Engineer: The target is a Fur-family ferric uptake regulator from Clostridia: MELLIKELKSNSCKITPQRIAVYQAIKESTDHPNAETVFKKLYPTYPTMSLATVYKSLELFCNLRLIQVINIGENSFRYDGRTDEHQHIICTQCQKIEDLNNNIFEDLKYKVAEVSNYKINKQQLCFYGICSDCAN

The starting nanobody, numbered sequentially, is: QWQLVESGGGLVQAGGSLRLSCTASGFTFSNAIMGWYRQTAGNEREWVAFILVSGMTVYADSVKGRFTISRDNAKNTVYLQMNSLKPEDTAVYYCAALSYDEDDELHWGQGTPVTVSS

Modelled complex:
Amino acid sequence: MELLIKELKSNSCKITPQRIAVYQAIKESTDHPNAETVFKKLYPTYPTMSLATVYKSLELFCNLRLIQVINIGENSFRYDGRTDEHQHIICTQCQKIEDLNNNIFEDLKYKVAEVSNYKINKQQLCFYGICSDCAN
Amino acid sequence: QWQLVESGGGLVQAGGSLRLSCTASGFTFSNAIMGWYRQTAGNEREWVAFILVSGMTVYADSVKGRFTISRDNAKNTVYLQMNSLKPEDTAVYYCAALSYDEDDELHWGQGTPVTVSS
């Protein structure tokens, strides 16, 4: 919460109850919700908040690097409250997204830099499979 | 004063196409989420699509794969390309805008009627 207030002030953005509510919903979530899920979760408490307002808040937060957006294909977007570098795995049956610890991927960035002669600024890996719940 | 003016509605046969346009004034168009809603008689307005400031596009499930939203910031215009139209797409289509510079109130056009005959 303190980071949200700091970043909004530093960028001359208004601090509103709607922005606070959307940010909390993303930060408290571990299931990488889409915007419609956030809207549905907030509707009982904020029945006048539109889906457009949810998207506006999420886009602002992504621009301020407070959250990130994950494109899972076909104009399907999920939101992640973690902004540290990490990777994702997606179940192709239930569309659940889980975080992967980045430690096992550090050598990959180095190897790609060696063979490409690029200065690597960003690593983004997404794995697709079938989760244990769907496999059983 | 905010103005949103839709055009391009009309009568079309099922399977056909229409392109809706919405020209905007009175706000910084490039700093607004633009979108389309539709409404049938006696029902609430139904969300159709948004295009965000970033250019990211999102669609209601009922139109995904058939409709395409786009924007031209130089012309202050948002478009809705509607393909493979069905009779259930018959509605009044409303342009909507939400500015980053203002409060969180949606602004609406007057609507353009679309009729899809079977």
């Amino acid at each position: 919460m303190e980071l949200l207030i700091k970043e909004l002030k530093s960028n001359s953005c208004k601090i509103t109850p709607q922005r606070i509510a959307v940010y909390q919903a993303i930060k408290e979530s571990t299931d990488h919700p889409n915007a419609e899920t956030v809207f549905k979760k907030l509707y009982p408490t904020y029945p006048t908040m539109s889906l457009a307002t949810v998207y506006k808040s999420l886009e602002l937060f992504c621009n301020l690097r407070l959250i990130q957006v994950i494109n899972i294909g076909e104009n399907s977007f999920r939101y992640d409250g973690r902004t540290d570098e990490h990777q994702h795995i997606i179940c192709t049956q239930c569309q659940k997204i889980e975080d992967l610890n980045n430690n096992i991927f550090e050598d990959l960035k180095y190897k790609v830099a060696e063979v490409s002669n690029y200065k690597i600024n960003k690593q983004q890996l997404c794995f697709y499979g079938i989760c244990s719940d769907c496999a059983n | 004063q905010w103005q949103l003016v839709e055009s391009g509605g009309g009568l079309v046969q099922a399977g056909g196409s229409l392109r809706l346009s919405c020209t905007a004034s009175g706000f910084t168009f490039s700093n607004a989420i633009m979108g389309w809603y539709r409404q049938t008689a006696g029902n609430e307005r139904e969300w159709v699509a948004f295009i965000l400031v970033s250019g990211m596009t999102v669609y209601a499930d009922s139109v995904k794969g058939r409709f395409t939203i786009s924007r031209d910031n130089a012309k202050n215009t948002v478009y809705l390309q509607m393909n493979s139209l069905k009779p259930e797409d018959t509605a009044v289509y409303y342009c909507a805008a939400l500015s980053y510079d203002e409060d969180d109130e949606l602004h609406w056009g007057q609507g353009t009627p679309v009729t899809v005959s079977s």

Analyst: All structures and binding effects here are computed, not measured.

Engineer: Take V to R at position 53, M to I at 56 and L to A at 106. The old residues contact target E59, Y55/F77 and A52, respectively. Which way does predicted affinity move?

Analyst: Sharply downward. No reliable binding pose emerges, so the cause is unclear. The starting design remains the current lead.

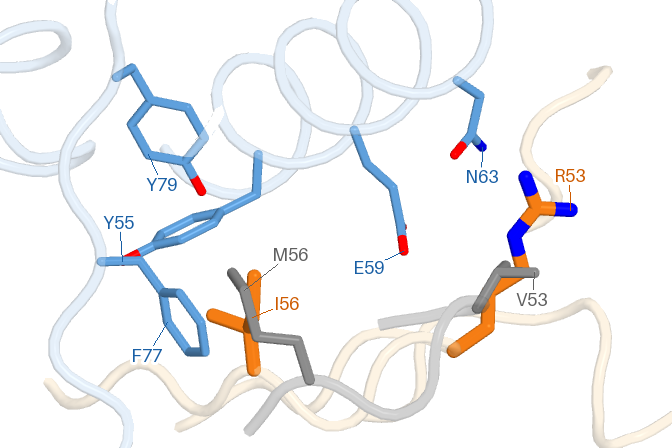
M to I at 56 and V to R at 53 (old side chains gray, new orange), near target Y55, E59 and F77 (blue). Each close-up shows one of several predicted models, with close polar atoms joined by dashes; the text follows the consensus of the predictions, so the two can differ.

Engineer: Would I to T at position 33, S to M at 54 and Y to D at 59 raise or lower predicted binding? Binder I33 meets target Y55 and K56, S54 hydrogen-bonds to target E59, and Y59 grazes target N75.

Analyst: Lower it greatly, with no dependable pose. Losing hydrophobic bulk at 33 may contribute.

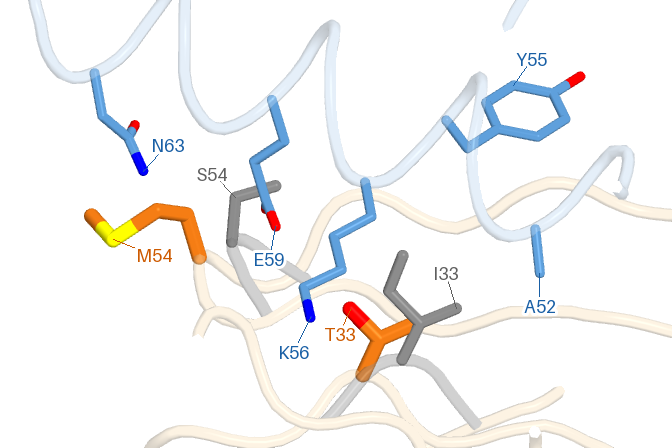
I to T at 33 and S to M at 54, near target Y55, K56 and E59.

Engineer: How would the binder fare with V to S at position 53, S to R at 54 and E to R at 105? The first two old residues hydrogen-bond to target E59; the third has no steady contact.

Analyst: Likely far worse than the current lead. Its placement is too uncertain to show why.

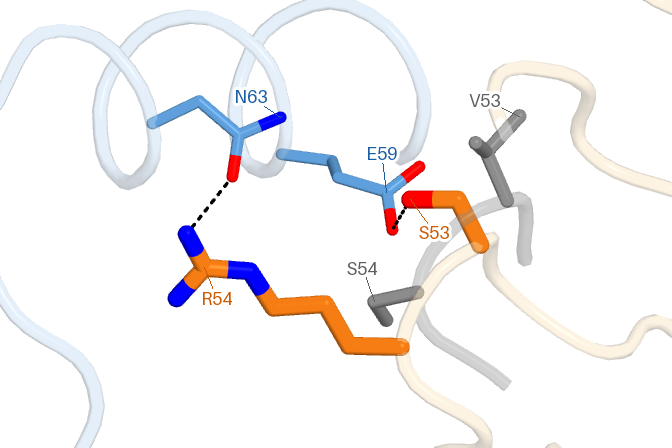
S to R at 54 and V to S at 53, near target E59 and N63.

Engineer: Where does predicted affinity go with I to L at position 33 and M to R at 56? The old residues rest against target Y55/K56 and Y55/F77.

Analyst: Upward, making this design the current lead. Binder L33 moves onto target A52, and R56 keeps only target F77. Binder V58 loses target F77, while T57 gains a backbone hydrogen bond to target N75. That bond may help, but neither mutation earns the credit alone.

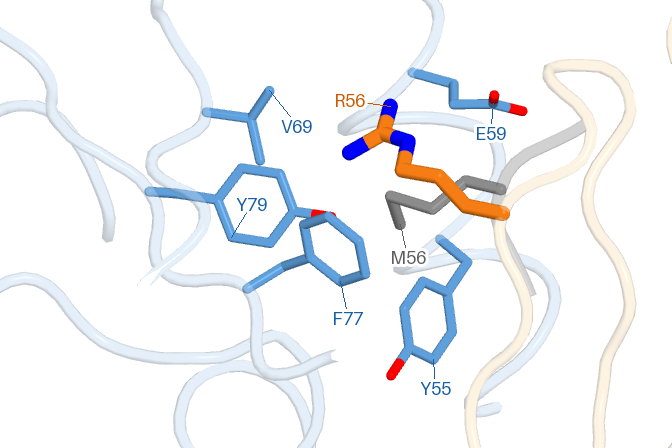
M to R at 56, near target Y55, V69 and F77.

Engineer: Should V to I at position 58 and L to V at 98 raise or lower binding? The old residues touch target Y55 and A52/K56.

Analyst: Lower it substantially, the prediction says, although both positions keep their partners. Binder L33 adds target Y55 and K56, and Y100 gains a backbone bond to target R19. However, binder W47, L52 and E102 lose target E36, Y55 and K56, respectively. Even conservative changes in shape may shift how the binder sits.

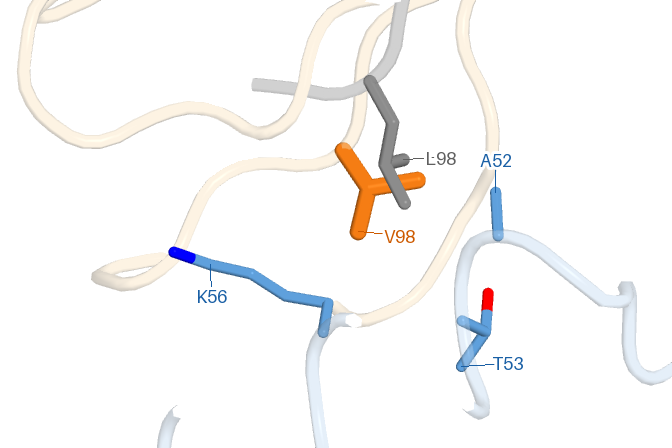
L to V at 98, near target A52, T53 and K56.

Engineer: How would L to V at position 33 and L to A at 98 fare? Both leucines touch target A52, and the second also reaches K56.

Analyst: Likely much worse, with no settled pose. Target alanine is small, so shorter side chains may leave a gap around it.

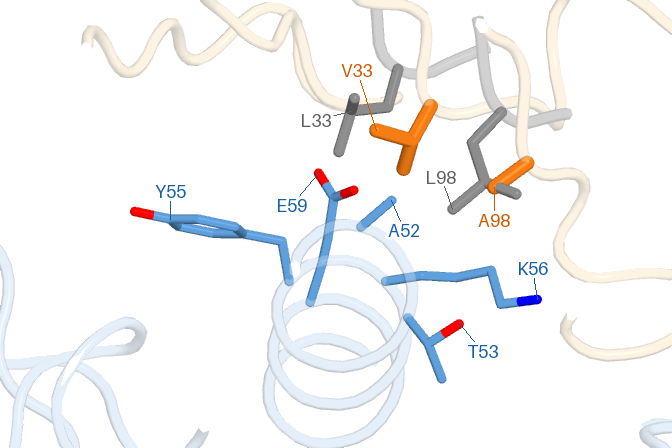
L to A at 98 and L to V at 33, near target A52 and K56.

Engineer: Consider S to R at position 54, R to M at 56 and V to P at 58. The old residues contact target E59, F77 and Y55, respectively. Which way does modelled affinity move?

Analyst: Upward, and this becomes the current lead. Binder R54 gives up serine's side-chain bond to target E59 but keeps the backbone bond, lies against E59 and N63, and hydrogen-bonds to N63. Binder M56 and P58 each touch target Y55 and F77, and Y59 settles against target N75. Arginine's reach and nonpolar packing on the two rings plausibly help, though their shares are unknown. R54 also appeared in a much poorer design, so context matters.

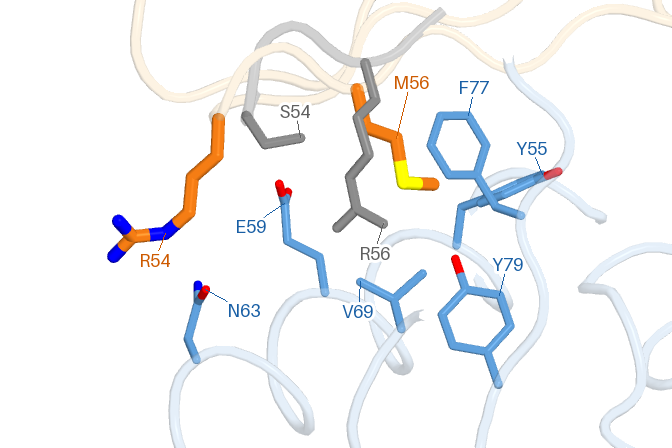
R to M at 56 and S to R at 54, near target Y55, E59, N63 and F77.

Engineer: Would L to W at position 33, V to H at 53 and P to M at 58 raise or lower expected binding? Their present target partners are A52, E59 and Y55/F77.

Analyst: Lower it steeply, leaving no credible pose. All three replacements are larger, so crowding is possible.

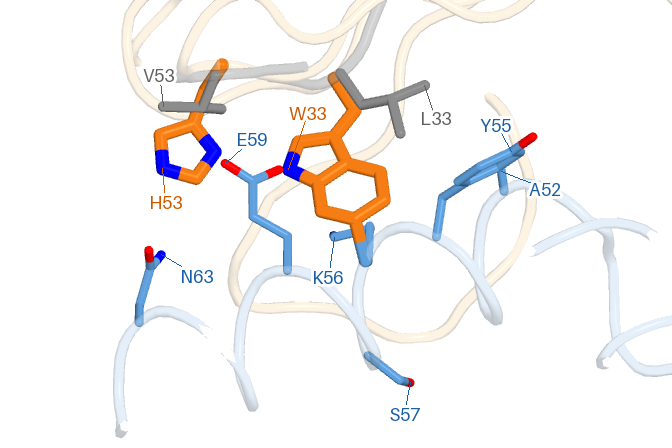
L to W at 33 and V to H at 53, near target A52, Y55 and E59.

Engineer: Suppose the binder carries M to V at position 56, P to F at 58 and D to V at 104. The first two old residues cover target Y55 and F77; the aspartate touches target T53 and salt-bridges K56. How does it fare?

Analyst: Likely far worse, without a trustworthy pose. Valine cannot form that salt bridge, which may be part of the cost.

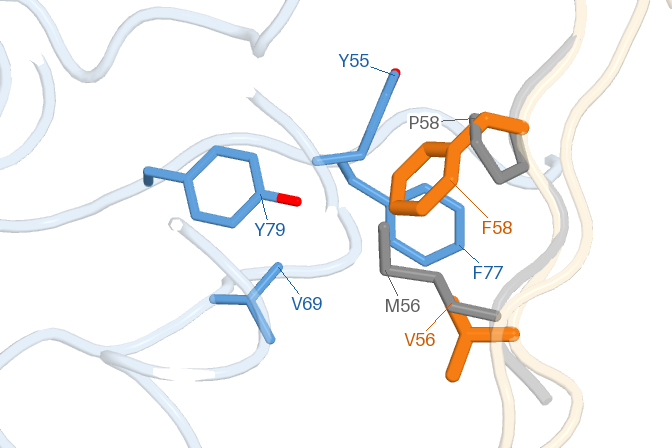
P to F at 58 and M to V at 56, overlaid on the earlier pose near target Y55 and F77.

Engineer: Where does computed affinity go with F to I at position 50, L to D at 52 and D to S at 104? The old residues contact target L51/A52/Y55, Y55/E59 and T53/K56.

Analyst: Far downward, and the pose is unresolved. Aspartate at 52 may repel target E59, while isoleucine offers less packing surface than phenylalanine.

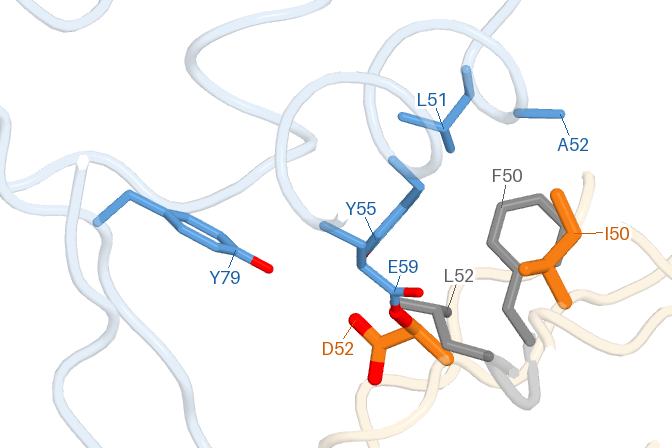
F to I at 50 and L to D at 52, near target L51, Y55 and E59.

Engineer: Would L to Y at position 52, P to T at 58 and D to Y at 103 strengthen or weaken binding? The first two old residues touch target Y55/E59 and Y55/F77; the aspartate salt-bridges target K14.

Analyst: The prediction is much weaker binding, with no convincing placement. Losing the charge pair or crowding position 52 could contribute.

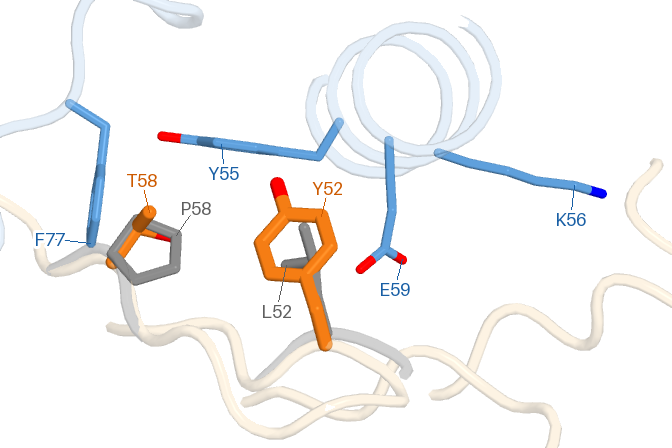
L to Y at 52 and P to T at 58, overlaid on the earlier pose near target Y55, E59 and F77.

Engineer: How would a design fare with L to Y at position 52, L to W at 98 and D to W at 104? Those positions now meet target Y55/E59, A52/K56 and T53/K56.

Analyst: Likely far worse. No clear pose forms, perhaps because three large aromatics cannot fit against this helix.

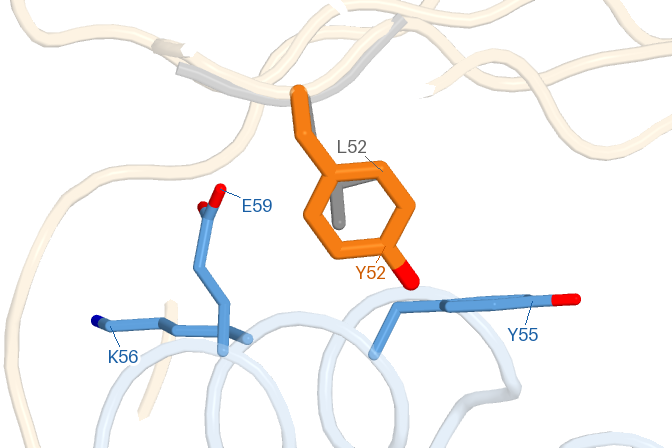
L to Y at 52, overlaid on the earlier pose near target Y55, K56 and E59.

Engineer: Which way does predicted affinity move with L to M at position 33, V to N at 53 and L to W at 98? The old residues contact target A52, E59 and A52/K56.

Analyst: Steeply downward, with placement uncertain. Tryptophan may be too bulky at 98, but its effect is not isolated.

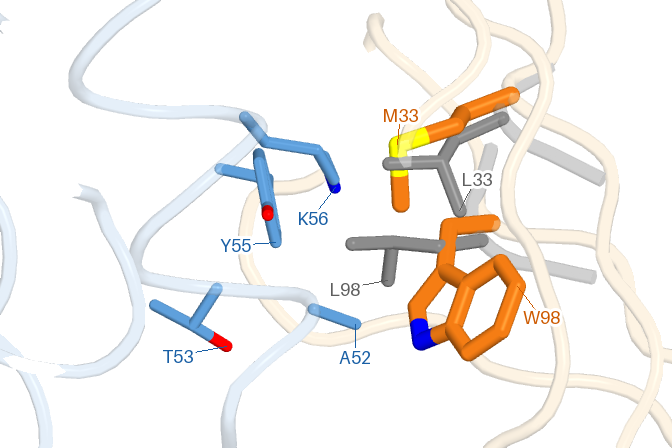
L to M at 33 and L to W at 98, near target A52 and K56.

Engineer: Would M to R at position 56, E to D at 102 and D to N at 104 raise or lower modelled binding? The methionine covers target Y55/F77, the glutamate's backbone bonds to target K56, and the aspartate contacts target T53/K56.

Analyst: Lower it greatly. Binder R56 trades target Y55 for V69, D102 salt-bridges target R19, and N104 moves to target Q18. Binder L33 gains target K56, but T57 and Y100 lose their hydrogen bonds to target N75 and E59. Since R56 featured in an earlier improvement, losing the bonds to target K56 seems the likelier cause.

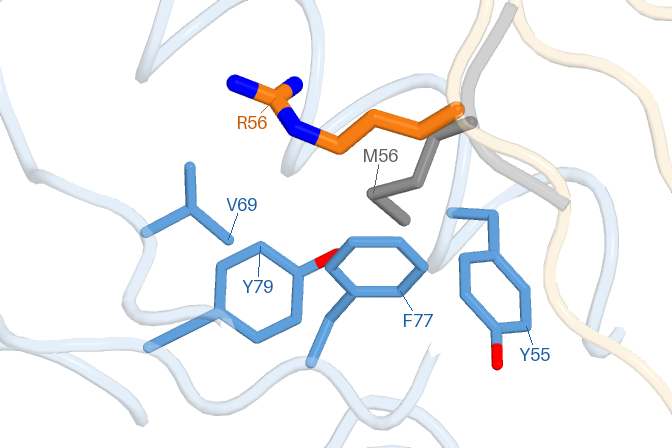
M to R at 56, near target Y55, V69 and F77.

Engineer: How would F to Y at position 50, M to V at 56 and P to V at 58 fare? The phenylalanine touches target L51/A52/Y55, and the other two share target Y55/F77.

Analyst: Likely much worse, with no reliable pose. Earlier leads carry V58, so suspicion falls on the added hydroxyl at 50 or the shorter, branched residue at 56.

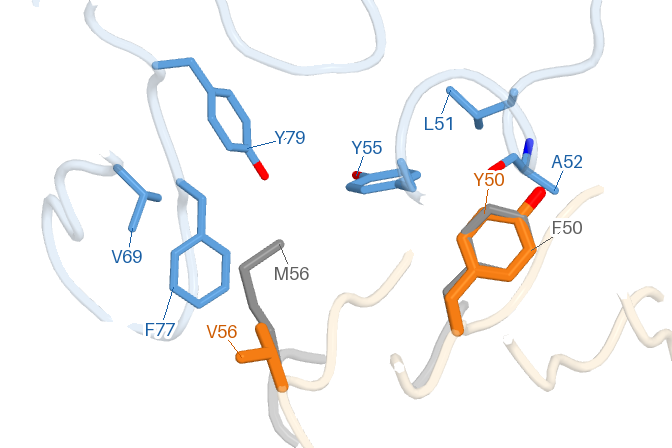
F to Y at 50 and M to V at 56, near target L51, Y55 and F77.

Engineer: Where does expected affinity go with L to W at position 33 and P to I at 58? The old residues touch target A52 and Y55/F77.

Analyst: Sharply downward, without a dependable placement. Tryptophan may overfill the space at 33.

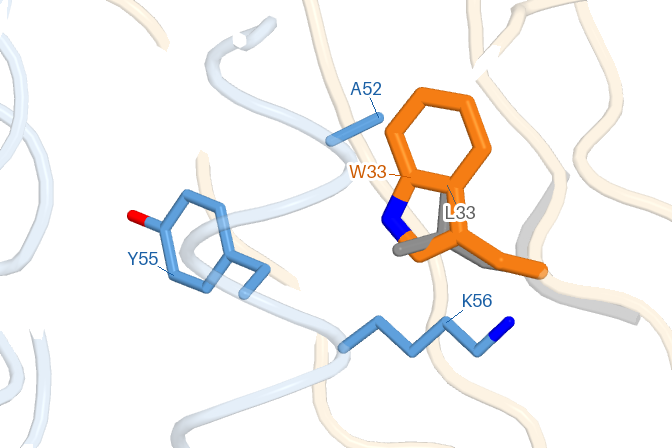
L to W at 33, overlaid on the earlier pose near target A52, Y55 and K56.

Engineer: Would L to H at position 52 and L to E at 98 raise or lower predicted binding? These leucines lie against target Y55/E59 and A52/K56.

Analyst: Lower it greatly, and no pose is convincing. Despite the charges nearby, these sites may need nonpolar packing, since glutamate and lysine have hydrocarbon stems.

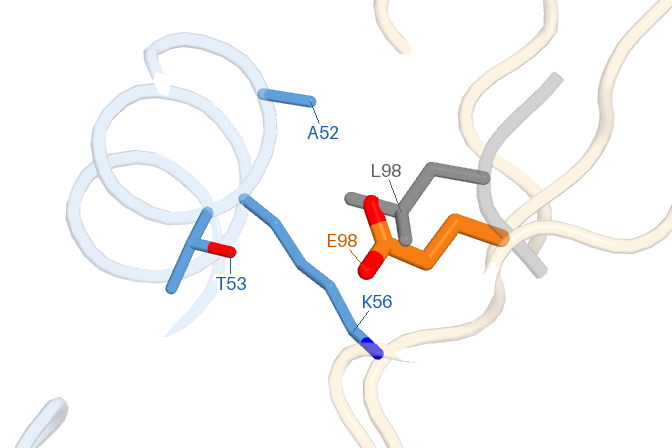
L to E at 98, near target A52, T53 and K56.

Engineer: How would L to I at position 33 and T to I at 57 fare? The leucine touches target A52; the threonine bonds to target N75 through both backbone and side chain.

Analyst: Likely worse than the current lead. Binder I33 returns to target Y55/K56, I57 only brushes target N75 and F77, and V53 loses its backbone bond to target E59. Isoleucine lacks threonine's hydroxyl, and the lost bonds may explain the decline, though either mutation could contribute.

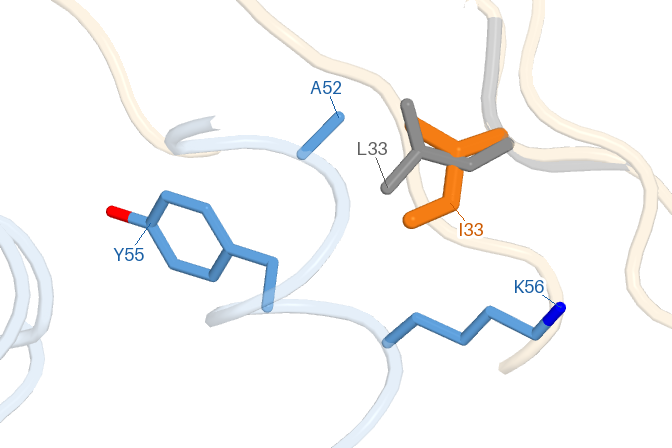
L to I at 33, near target A52, Y55 and K56.

Engineer: Which design is best overall?

Analyst: The one with I to L at position 33, S to R at 54 and V to P at 58, with M56 restored. It is predicted to bind far better than the start, through a confidently modelled interface: QWQLVESGGGLVQAGGSLRLSCTASGFTFSNALMGWYRQTAGNEREWVAFILVRGMTPYADSVKGRFTISRDNAKNTVYLQMNSLKPEDTAVYYCAALSYDEDDELHWGQGTPVTVSS

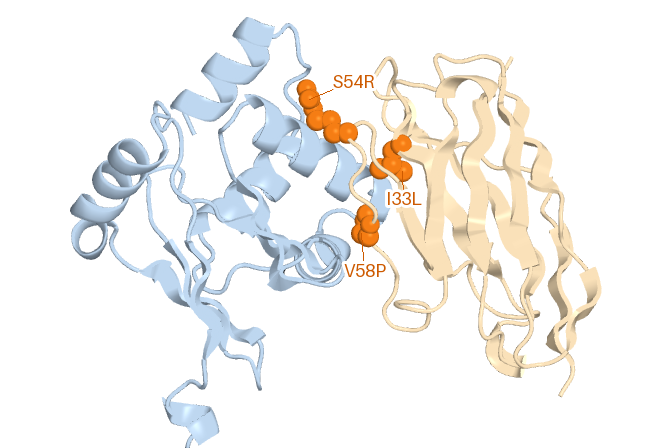
The final complex, with the target pale blue, the binder pale orange and side chains that differ from the start as orange spheres.

Engineer: What does this target want from a binder?

Analyst: The predictions favor a closely fitted nonpolar center. Binder L33, W47, F50, L52 and L98 cover the target helix bearing L51, A52, Y55 and K56, while binder M56 and P58 meet the rings of target Y55 and F77.

Around that, they favor polar partners. Binder R54 reaches target N63, T57 bonds to target N75, and Y100 joins the backbone at 53 and 54 in holding target E59. The binder's acidic D103 and D104 pair with target K14 and K56.

They disfavor designs with large aromatics at 33, 52 or 98, smaller residues at 98, acids at 52 or 98, valine or isoleucine at 56, or no charge at 104. Every design combines mutations, so these preferences for single positions remain inferences.